Designing a minibinder for tetratricopeptide repeat protein 9C

The surface our binder covers is a mostly helical patch, rich in lysine and arginine, on tetratricopeptide repeat protein 9C from oysters (Ostreidae). Every structure and binding outcome here is computed, and none has been measured.

The target, possibly one domain of the full protein, is: MAKAVQKPLDEDMIASAERFKMEGNEFFKTKNTKKAMGKYHRAILQLKGVGSDEKMGALLGADIQPKKLSADMEEKFIKLKTDCYNNLAACLLQEKEPNYSKIVEYCEEVLLVSPVNAKAHHRKGVALYHLTNYEESMSSLLKADQSDSSTKKYIQMCKKEIEKQDIKLQATYKAMFGGSSKSKSDNVNNVSVNSNHLSSGDAPSNGISDINETS

The starting binder, 73 residues long, is: MSVPEQRRRIREAMERNPESEVGLAASVAEVARAAGRDVSDEFLDRVDDLTVDDIDGLDDETVDLVYRALRRR

Backbone model:
Amino acid sequence: MAKAVQKPLDEDMIASAERFKMEGNEFFKTKNTKKAMGKYHRAILQLKGVGSDEKMGALLGADIQPKKLSADMEEKFIKLKTDCYNNLAACLLQEKEPNYSKIVEYCEEVLLVSPVNAKAHHRKGVALYHLTNYEESMSSLLKADQSDSSTKKYIQMCKKEIEKQDIKLQATYKAMFGGSSKSKSDNVNNVSVNSNHLSSGDAPSNGISDINETS
Amino acid sequence: MSVPEQRRRIREAMERNPESEVGLAASVAEVARAAGRDVSDEFLDRVDDLTVDDIDGLDDETVDLVYRALRRR
């Protein structure tokens, strides 16, 4: 191409992201979830371009005074990023077979810029429950809105599953090390190989106090 | 890779994993930008609307962009 592609200004990319988010919201209202998610991804792509010139200038060692977003634009940037990732997570939760790993990923993107976002903590907690990560699920749900009935329900469900895991762990431990009385391990769900054997033999990283070198 | 083989692989990816369609336009925009290409929002809206049945009607350049976008994901 004879003409160079001109990168939009940061404010223009933020404005485009806002437009894409609003278009995504319209598709969501009409239950066109795939098109809604496509628009939210388009918005996120625009937001990823924000601040890239300052990064390149610093990387190249140029004496460049970085252009900072105004406080208003920075607030809008954070809100748009938060809204788009939250909306993506909400879209995935509506699917017949939700991709819970992707939901966690999107919620974590929200929490990077908005650590106290109650909806992101709730959706992450729900997704982690369905991924059978019950302790992490409960930790996330405890940071969500505690008056929400779904949050309360999932916390109780997590407590039940953690108790089941504790019972199975005790039975496995007794079978491996104890030998006192055998529990009926065949009545326990065939969950888990004990994925974390206690590794007391792991060599911790020593400091650099050993100066004895040979070659 | 031939364009007919690219079309076949695109259709297979879309049929076997419907999630492969999600965010495809954003991925295509990234591939085009990396190649120094400017693509319109109207083009990207059409990419977001693609179905398996649309793949045979795409021009060869579009097939290549879509194929590369799917490969990078």
């Amino acid at each position: 191409m004879a003409k160079a592609v001109q990168k939009p200004l940061d404010e223009d990319m933020i404005a485009s992201a806002e437009r894409f988010k609003m278009e995504g919201n319209e598709f969501f209202k009409t239950k066109n979830t795939k098109k809604a998610m496509g628009k939210y991804h388009r918005a996120i792509l625009q937001l990823k371009g924000v601040g890239s010139d300052e990064k390149m200038g610093a990387l190249l060692g140029a004496d460049i005074q970085p252009k900072k977003l105004s406080a208003d634009m920075e607030e809008k940037f954070i809100k748009l990023k938060t809204d788009c990732y939250n909306n993506l997570a909400a879209c995935l939760l509506q699917e017949k077979e939700p991709n819970y790993s992707k939901i966690v990923e999107y919620c974590e993107e929200v929490l990077l810029v908005s650590p106290v976002n109650a909806k992101a903590h709730h959706r992450k907690g729900v997704a982690l429950y369905h991924l059978t990560n019950y302790e992490e699920s409960m930790s996330s749900l405890l940071k969500a809105d505690q008056s929400d009935s779904s949050t309360k329900k999932y916390i109780q469900m997590c407590k039940k599953e953690i108790e089941k895991q504790d019972i199975k762990l005790q039975a496995t431990y007794k079978a491996m090390f104890g030998g006192s009385s055998k529990s009926k391990s065949d009545n326990v769900n065939n969950v888990s190989v004990n994925s974390n054997h206690l590794s007391s033999g792991d060599a911790p990283s020593n400091g650099i106090s050993d100066i004895n070198e040979t070659s | 890779m031939s364009v007919p083989e690219q079309r076949r692989r695109i259709r297979e990816a879309m049929e076997r994993n419907p999630e492969s369609e999600v965010g495809l336009a954003a991925s295509v925009a990234e591939v085009a930008r990396a190649a120094g290409r400017d693509v319109s929002d109207e083009f990207l809206d059409r990419v977001d609307d693609l179905t398996v049945d649309d793949i045979d009607g795409l021009d060869d350049e579009t097939v290549d962009l879509v194929y590369r976008a799917l490969r990078r994901r």

Each design mutates the best binder so far, called the baseline, and is compared with it.

We begin with D41K and D45Y in the binder's third helix. Both aspartates form salt bridges with target Arg42, and Asp45 also pairs with target Lys39. Predicted binding after these mutations is worse than that of the baseline. The variant cannot be placed with confidence. Losing two acids and adding a positive charge probably suits this basic patch poorly, though we cannot apportion the blame.

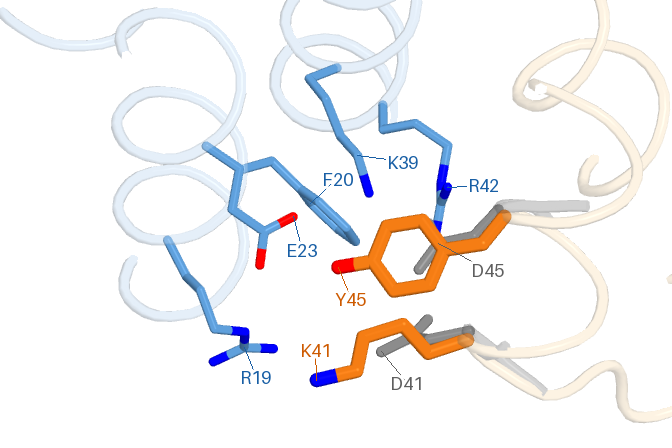
D41K and D45Y laid onto the baseline pose near target Lys39 and Arg42, with old side chains gray, new ones orange and target residues blue. These views use one predicted model apiece and draw its polar contacts as dashes; the text goes by what most predictions agree on, which may be fewer bonds.

Next, E21H and D41V replace a loop glutamate paired with target Lys34 and the aspartate paired with target Arg42. This variant, set against the baseline, is a weaker predicted binder. No reliable pose emerges, plausibly because two salt bridges go at once.

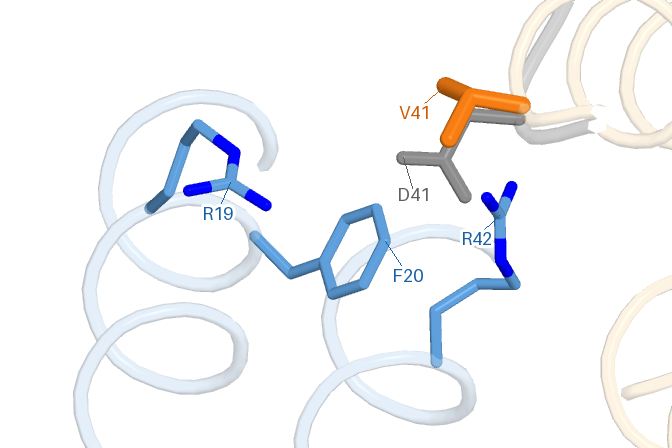
D41V laid onto the baseline pose near target Arg19, Phe20 and Arg42.

E19N changes a loop residue with no lasting target contact. Our model estimates that it leaves binding about the same. The asparagine only grazes target Glu95, probably too lightly to matter.

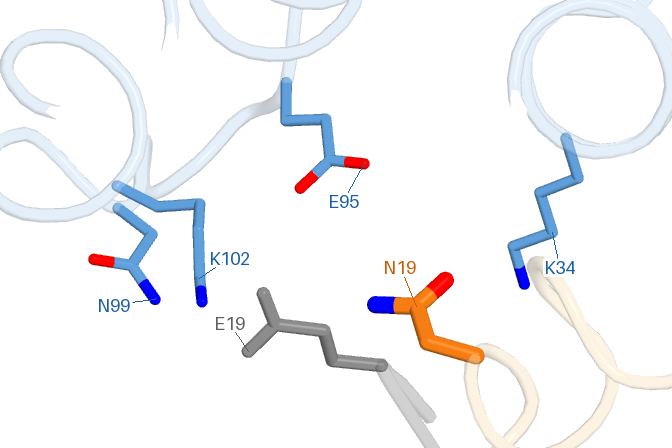
E19N with target Lys34, Glu95, Asn99 and Lys102.

L44M alters a third-helix leucine that rests against target Arg42. As far as predicted binding goes, it is roughly neutral. Methionine reaches both Arg42 and Leu45 of the target, and binder Glu30 gains a salt bridge to target Lys48. Added contacts need not bring an advantage, and the starting design remains the baseline.

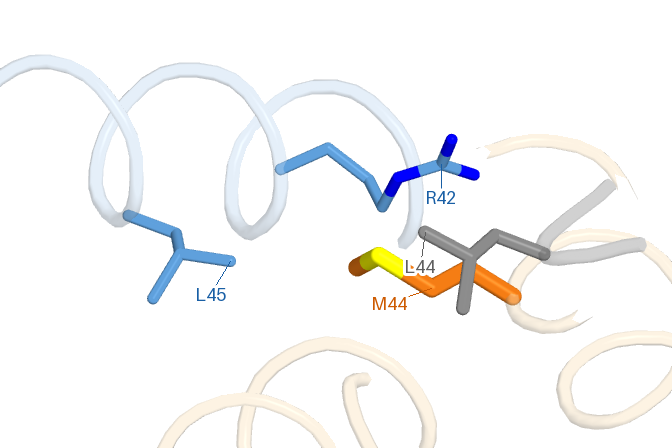
L44M with target Arg42 and Leu45.

E19V and V22W both lie in the loop, where Glu19 has no steady partner and Val22 leans on target Met37. Swapping them in is expected to leave the binder stronger, and the pair enters the baseline. Trp22 spreads across target Lys34, Met37, Leu92 and Glu95, while Val19 makes no persistent contact and binder Asp48 loses its bridge to target Arg42. The broad indole ring may help by covering nonpolar surface, but neither mutation is tested alone.

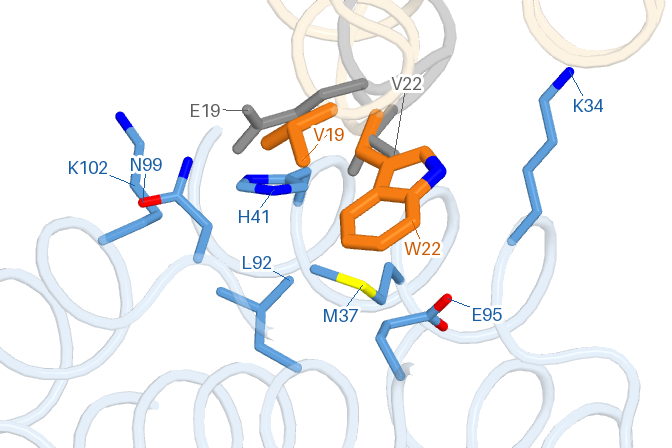
E19V and V22W near target Lys34, Met37, Leu92 and Glu95.

A25G removes a methyl group in the second helix that just brushes target Arg42. Predicted binding is far better than that of the baseline, so we keep Gly25. Its contact with Arg42 is equally faint, leaving the gain unexplained by contacts. Perhaps the missing methyl lets the helix settle closer.

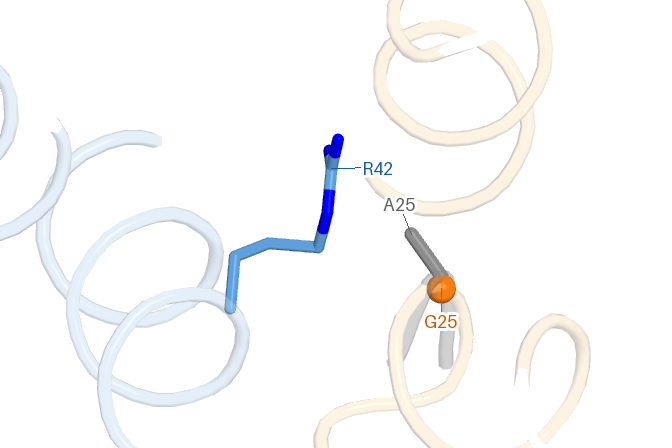
A25G beside target Arg42.

D41S replaces an aspartate that bridges to target Arg42. The variant is predicted to be a weaker binder than the baseline. Serine still hydrogen-bonds to the arginine but is uncharged. Together with the earlier lysine and valine variants, this suggests that the negative charge matters here.

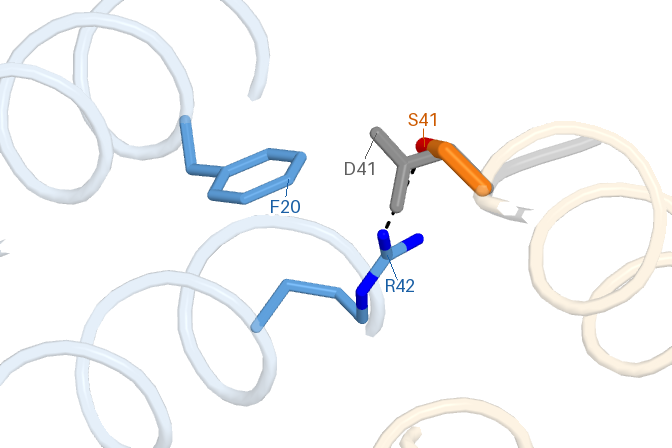
D41S with target Phe20 and Arg42.

L44F puts an aromatic ring where leucine lies against target Arg42. Our model estimates that it greatly diminishes binding, and the pose becomes uncertain. Since flexible methionine is tolerated, the likely problem is the ring's rigid bulk.

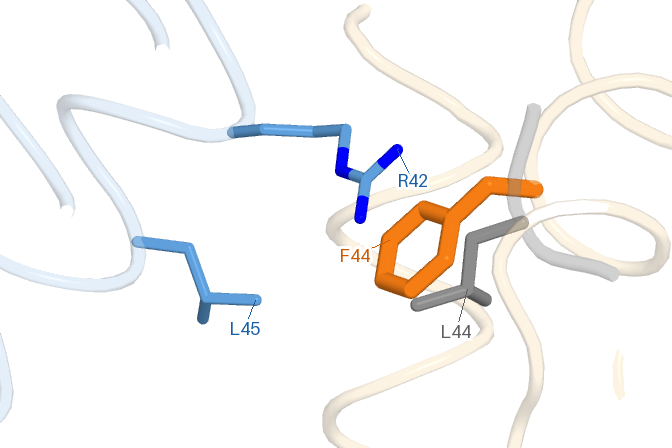
L44F with target Arg42 and Leu45.

A26Y enlarges a second-helix alanine that now nestles among target His41, Arg42 and Leu45. For predicted binding, this is strongly detrimental. No dependable arrangement is found, and we infer that a space that fits a methyl group cannot hold tyrosine.

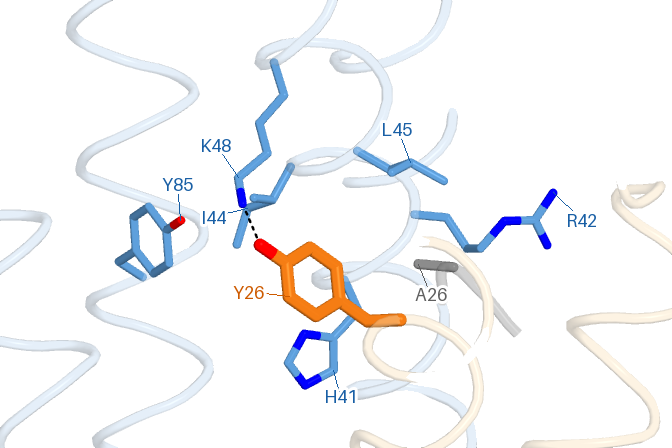
A26Y among target His41, Arg42, Leu45 and Lys48.

S20H and G25W change a loop serine without a regular partner and the glycine that skims target Arg42. Swapping them in is expected to leave a far weaker binder, whose position on the target is unresolved. Tryptophan could well crowd a site where glycine outperforms alanine, although the histidine may contribute.

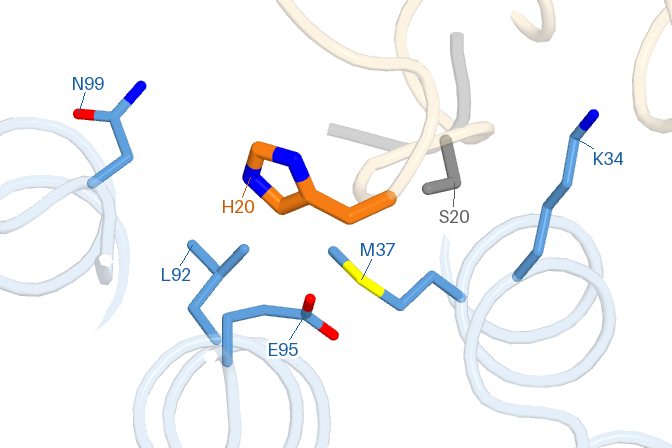
S20H laid onto the baseline pose near target Lys34, Met37 and Glu95.

D48E lengthens a third-helix aspartate that lightly touches target Lys34, Gly38 and Arg42. Computed binding is worse than that of the baseline. The glutamate presses against Gly38, and binder Leu50 loses a backbone hydrogen bond to target Lys34. With charge unchanged, the extra length probably nudges the neighboring backbone away.

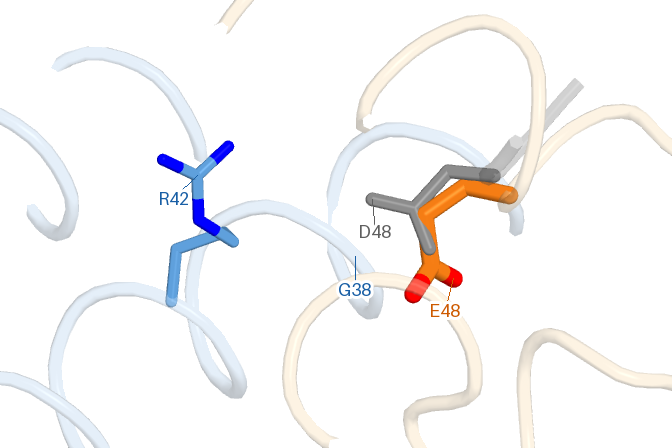
D48E with target Gly38 and Arg42.

Consider E30A with D45P. Glu30, in the second helix, lies against target Leu45 and now pairs with target Lys48, while Asp45 bridges target Lys39 and Arg42. The variant is a far weaker predicted binder than the baseline and has no trustworthy pose. Both acids are gone, and proline may also distort the third helix; these effects cannot be separated.

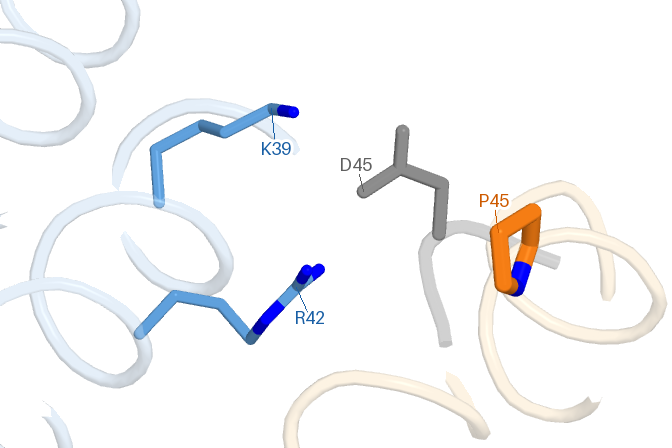
D45P laid onto the baseline pose near target Lys39 and Arg42.

D48I returns to the aspartate that sits lightly against target Lys34, Gly38 and Arg42. Our model estimates that it sharply reduces binding, and cannot settle on a complex. Isoleucine is branched and uncharged, so this result and the glutamate one suggest a need for a short acid.

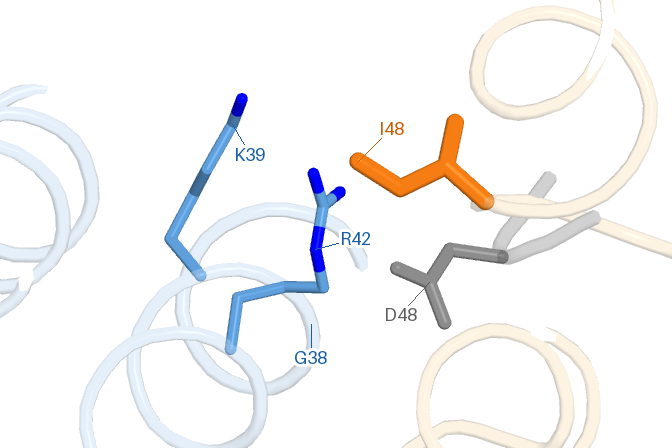
D48I laid onto the baseline pose near target Gly38, Lys39 and Arg42.

N17G and A29L alter a loop asparagine with no stable target contact and a second-helix alanine at the edge of target Leu45. As far as predicted binding goes, the pair is highly detrimental. The docking is uncertain. Leucine may overfill the gap, or glycine may loosen the loop.

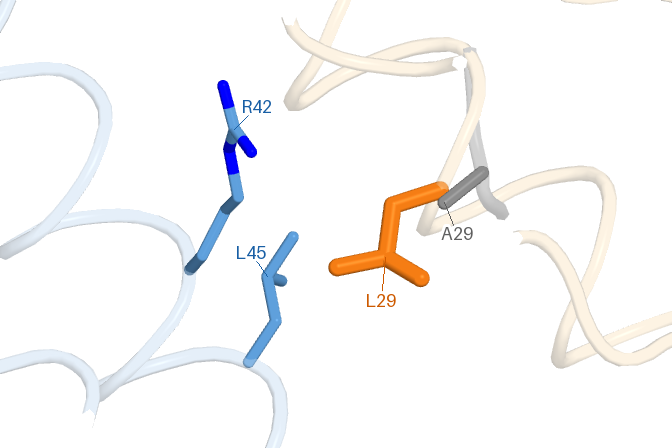
A29L with target Arg42 and Leu45.

E21T replaces the loop glutamate that initially paired with target Lys34 but has no consistent partner in the current baseline. Swapping it in is expected to give a stronger binder, and it joins the baseline. Thr21 also lacks a steady contact, but binder Val19 now rests on target Glu95 and binder Asp48 on target Gly38. The benefit may be indirect, through the shape of the loop.

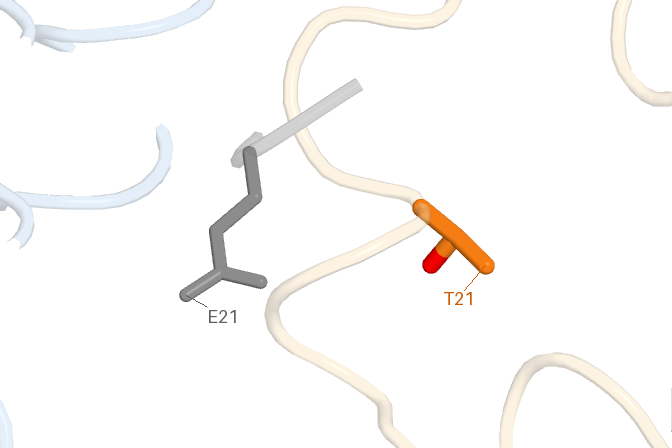
E21T with the previous binder laid onto the new pose and no target residue near enough to draw.

The best design overall carries E19V, E21T, V22W and A25G. It has a confidently modelled interface and is predicted to bind far better than the start.

Its sequence is: MSVPEQRRRIREAMERNPVSTWGLGASVAEVARAAGRDVSDEFLDRVDDLTVDDIDGLDDETVDLVYRALRRR

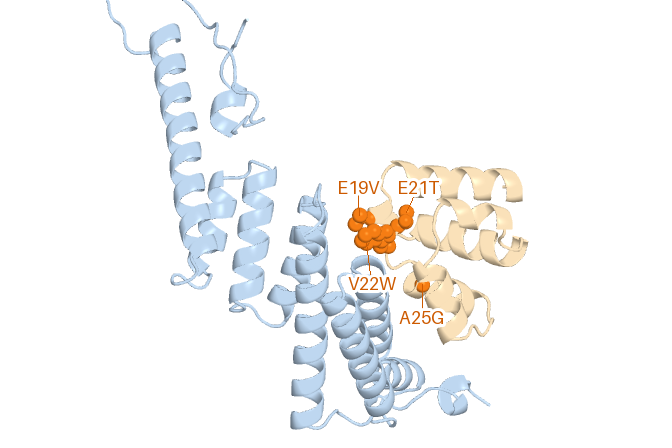
The final complex, with the target pale blue, the binder pale orange and side chains that differ from the start as orange spheres.

The predictions favor a binder whose third helix meets this basic surface with acids. In the best design, Asp41, Asp45 and Asp48 all pair with target Arg42, Asp45 also with target Lys39, and Asp49 with target Lys35. Binder Leu50 adds a backbone hydrogen bond to target Lys34. Position 44 accepts leucine or methionine against the target's Arg42.

On the second helix, the predictions favor small residues: glycine at 25, and alanine at 26 facing target His41, Arg42 and Leu45, with Glu30 also resting on Leu45. The loop has room for bulk at Trp22, which in the best design covers target Thr33, Lys34 and Glu95, and it does well with Val19 and Thr21 in place of glutamates. The predictions argue against removing the third helix's acids, lengthening Asp48, or placing aromatic rings at 26 and 44, and more tentatively against large side chains at 25 and 29.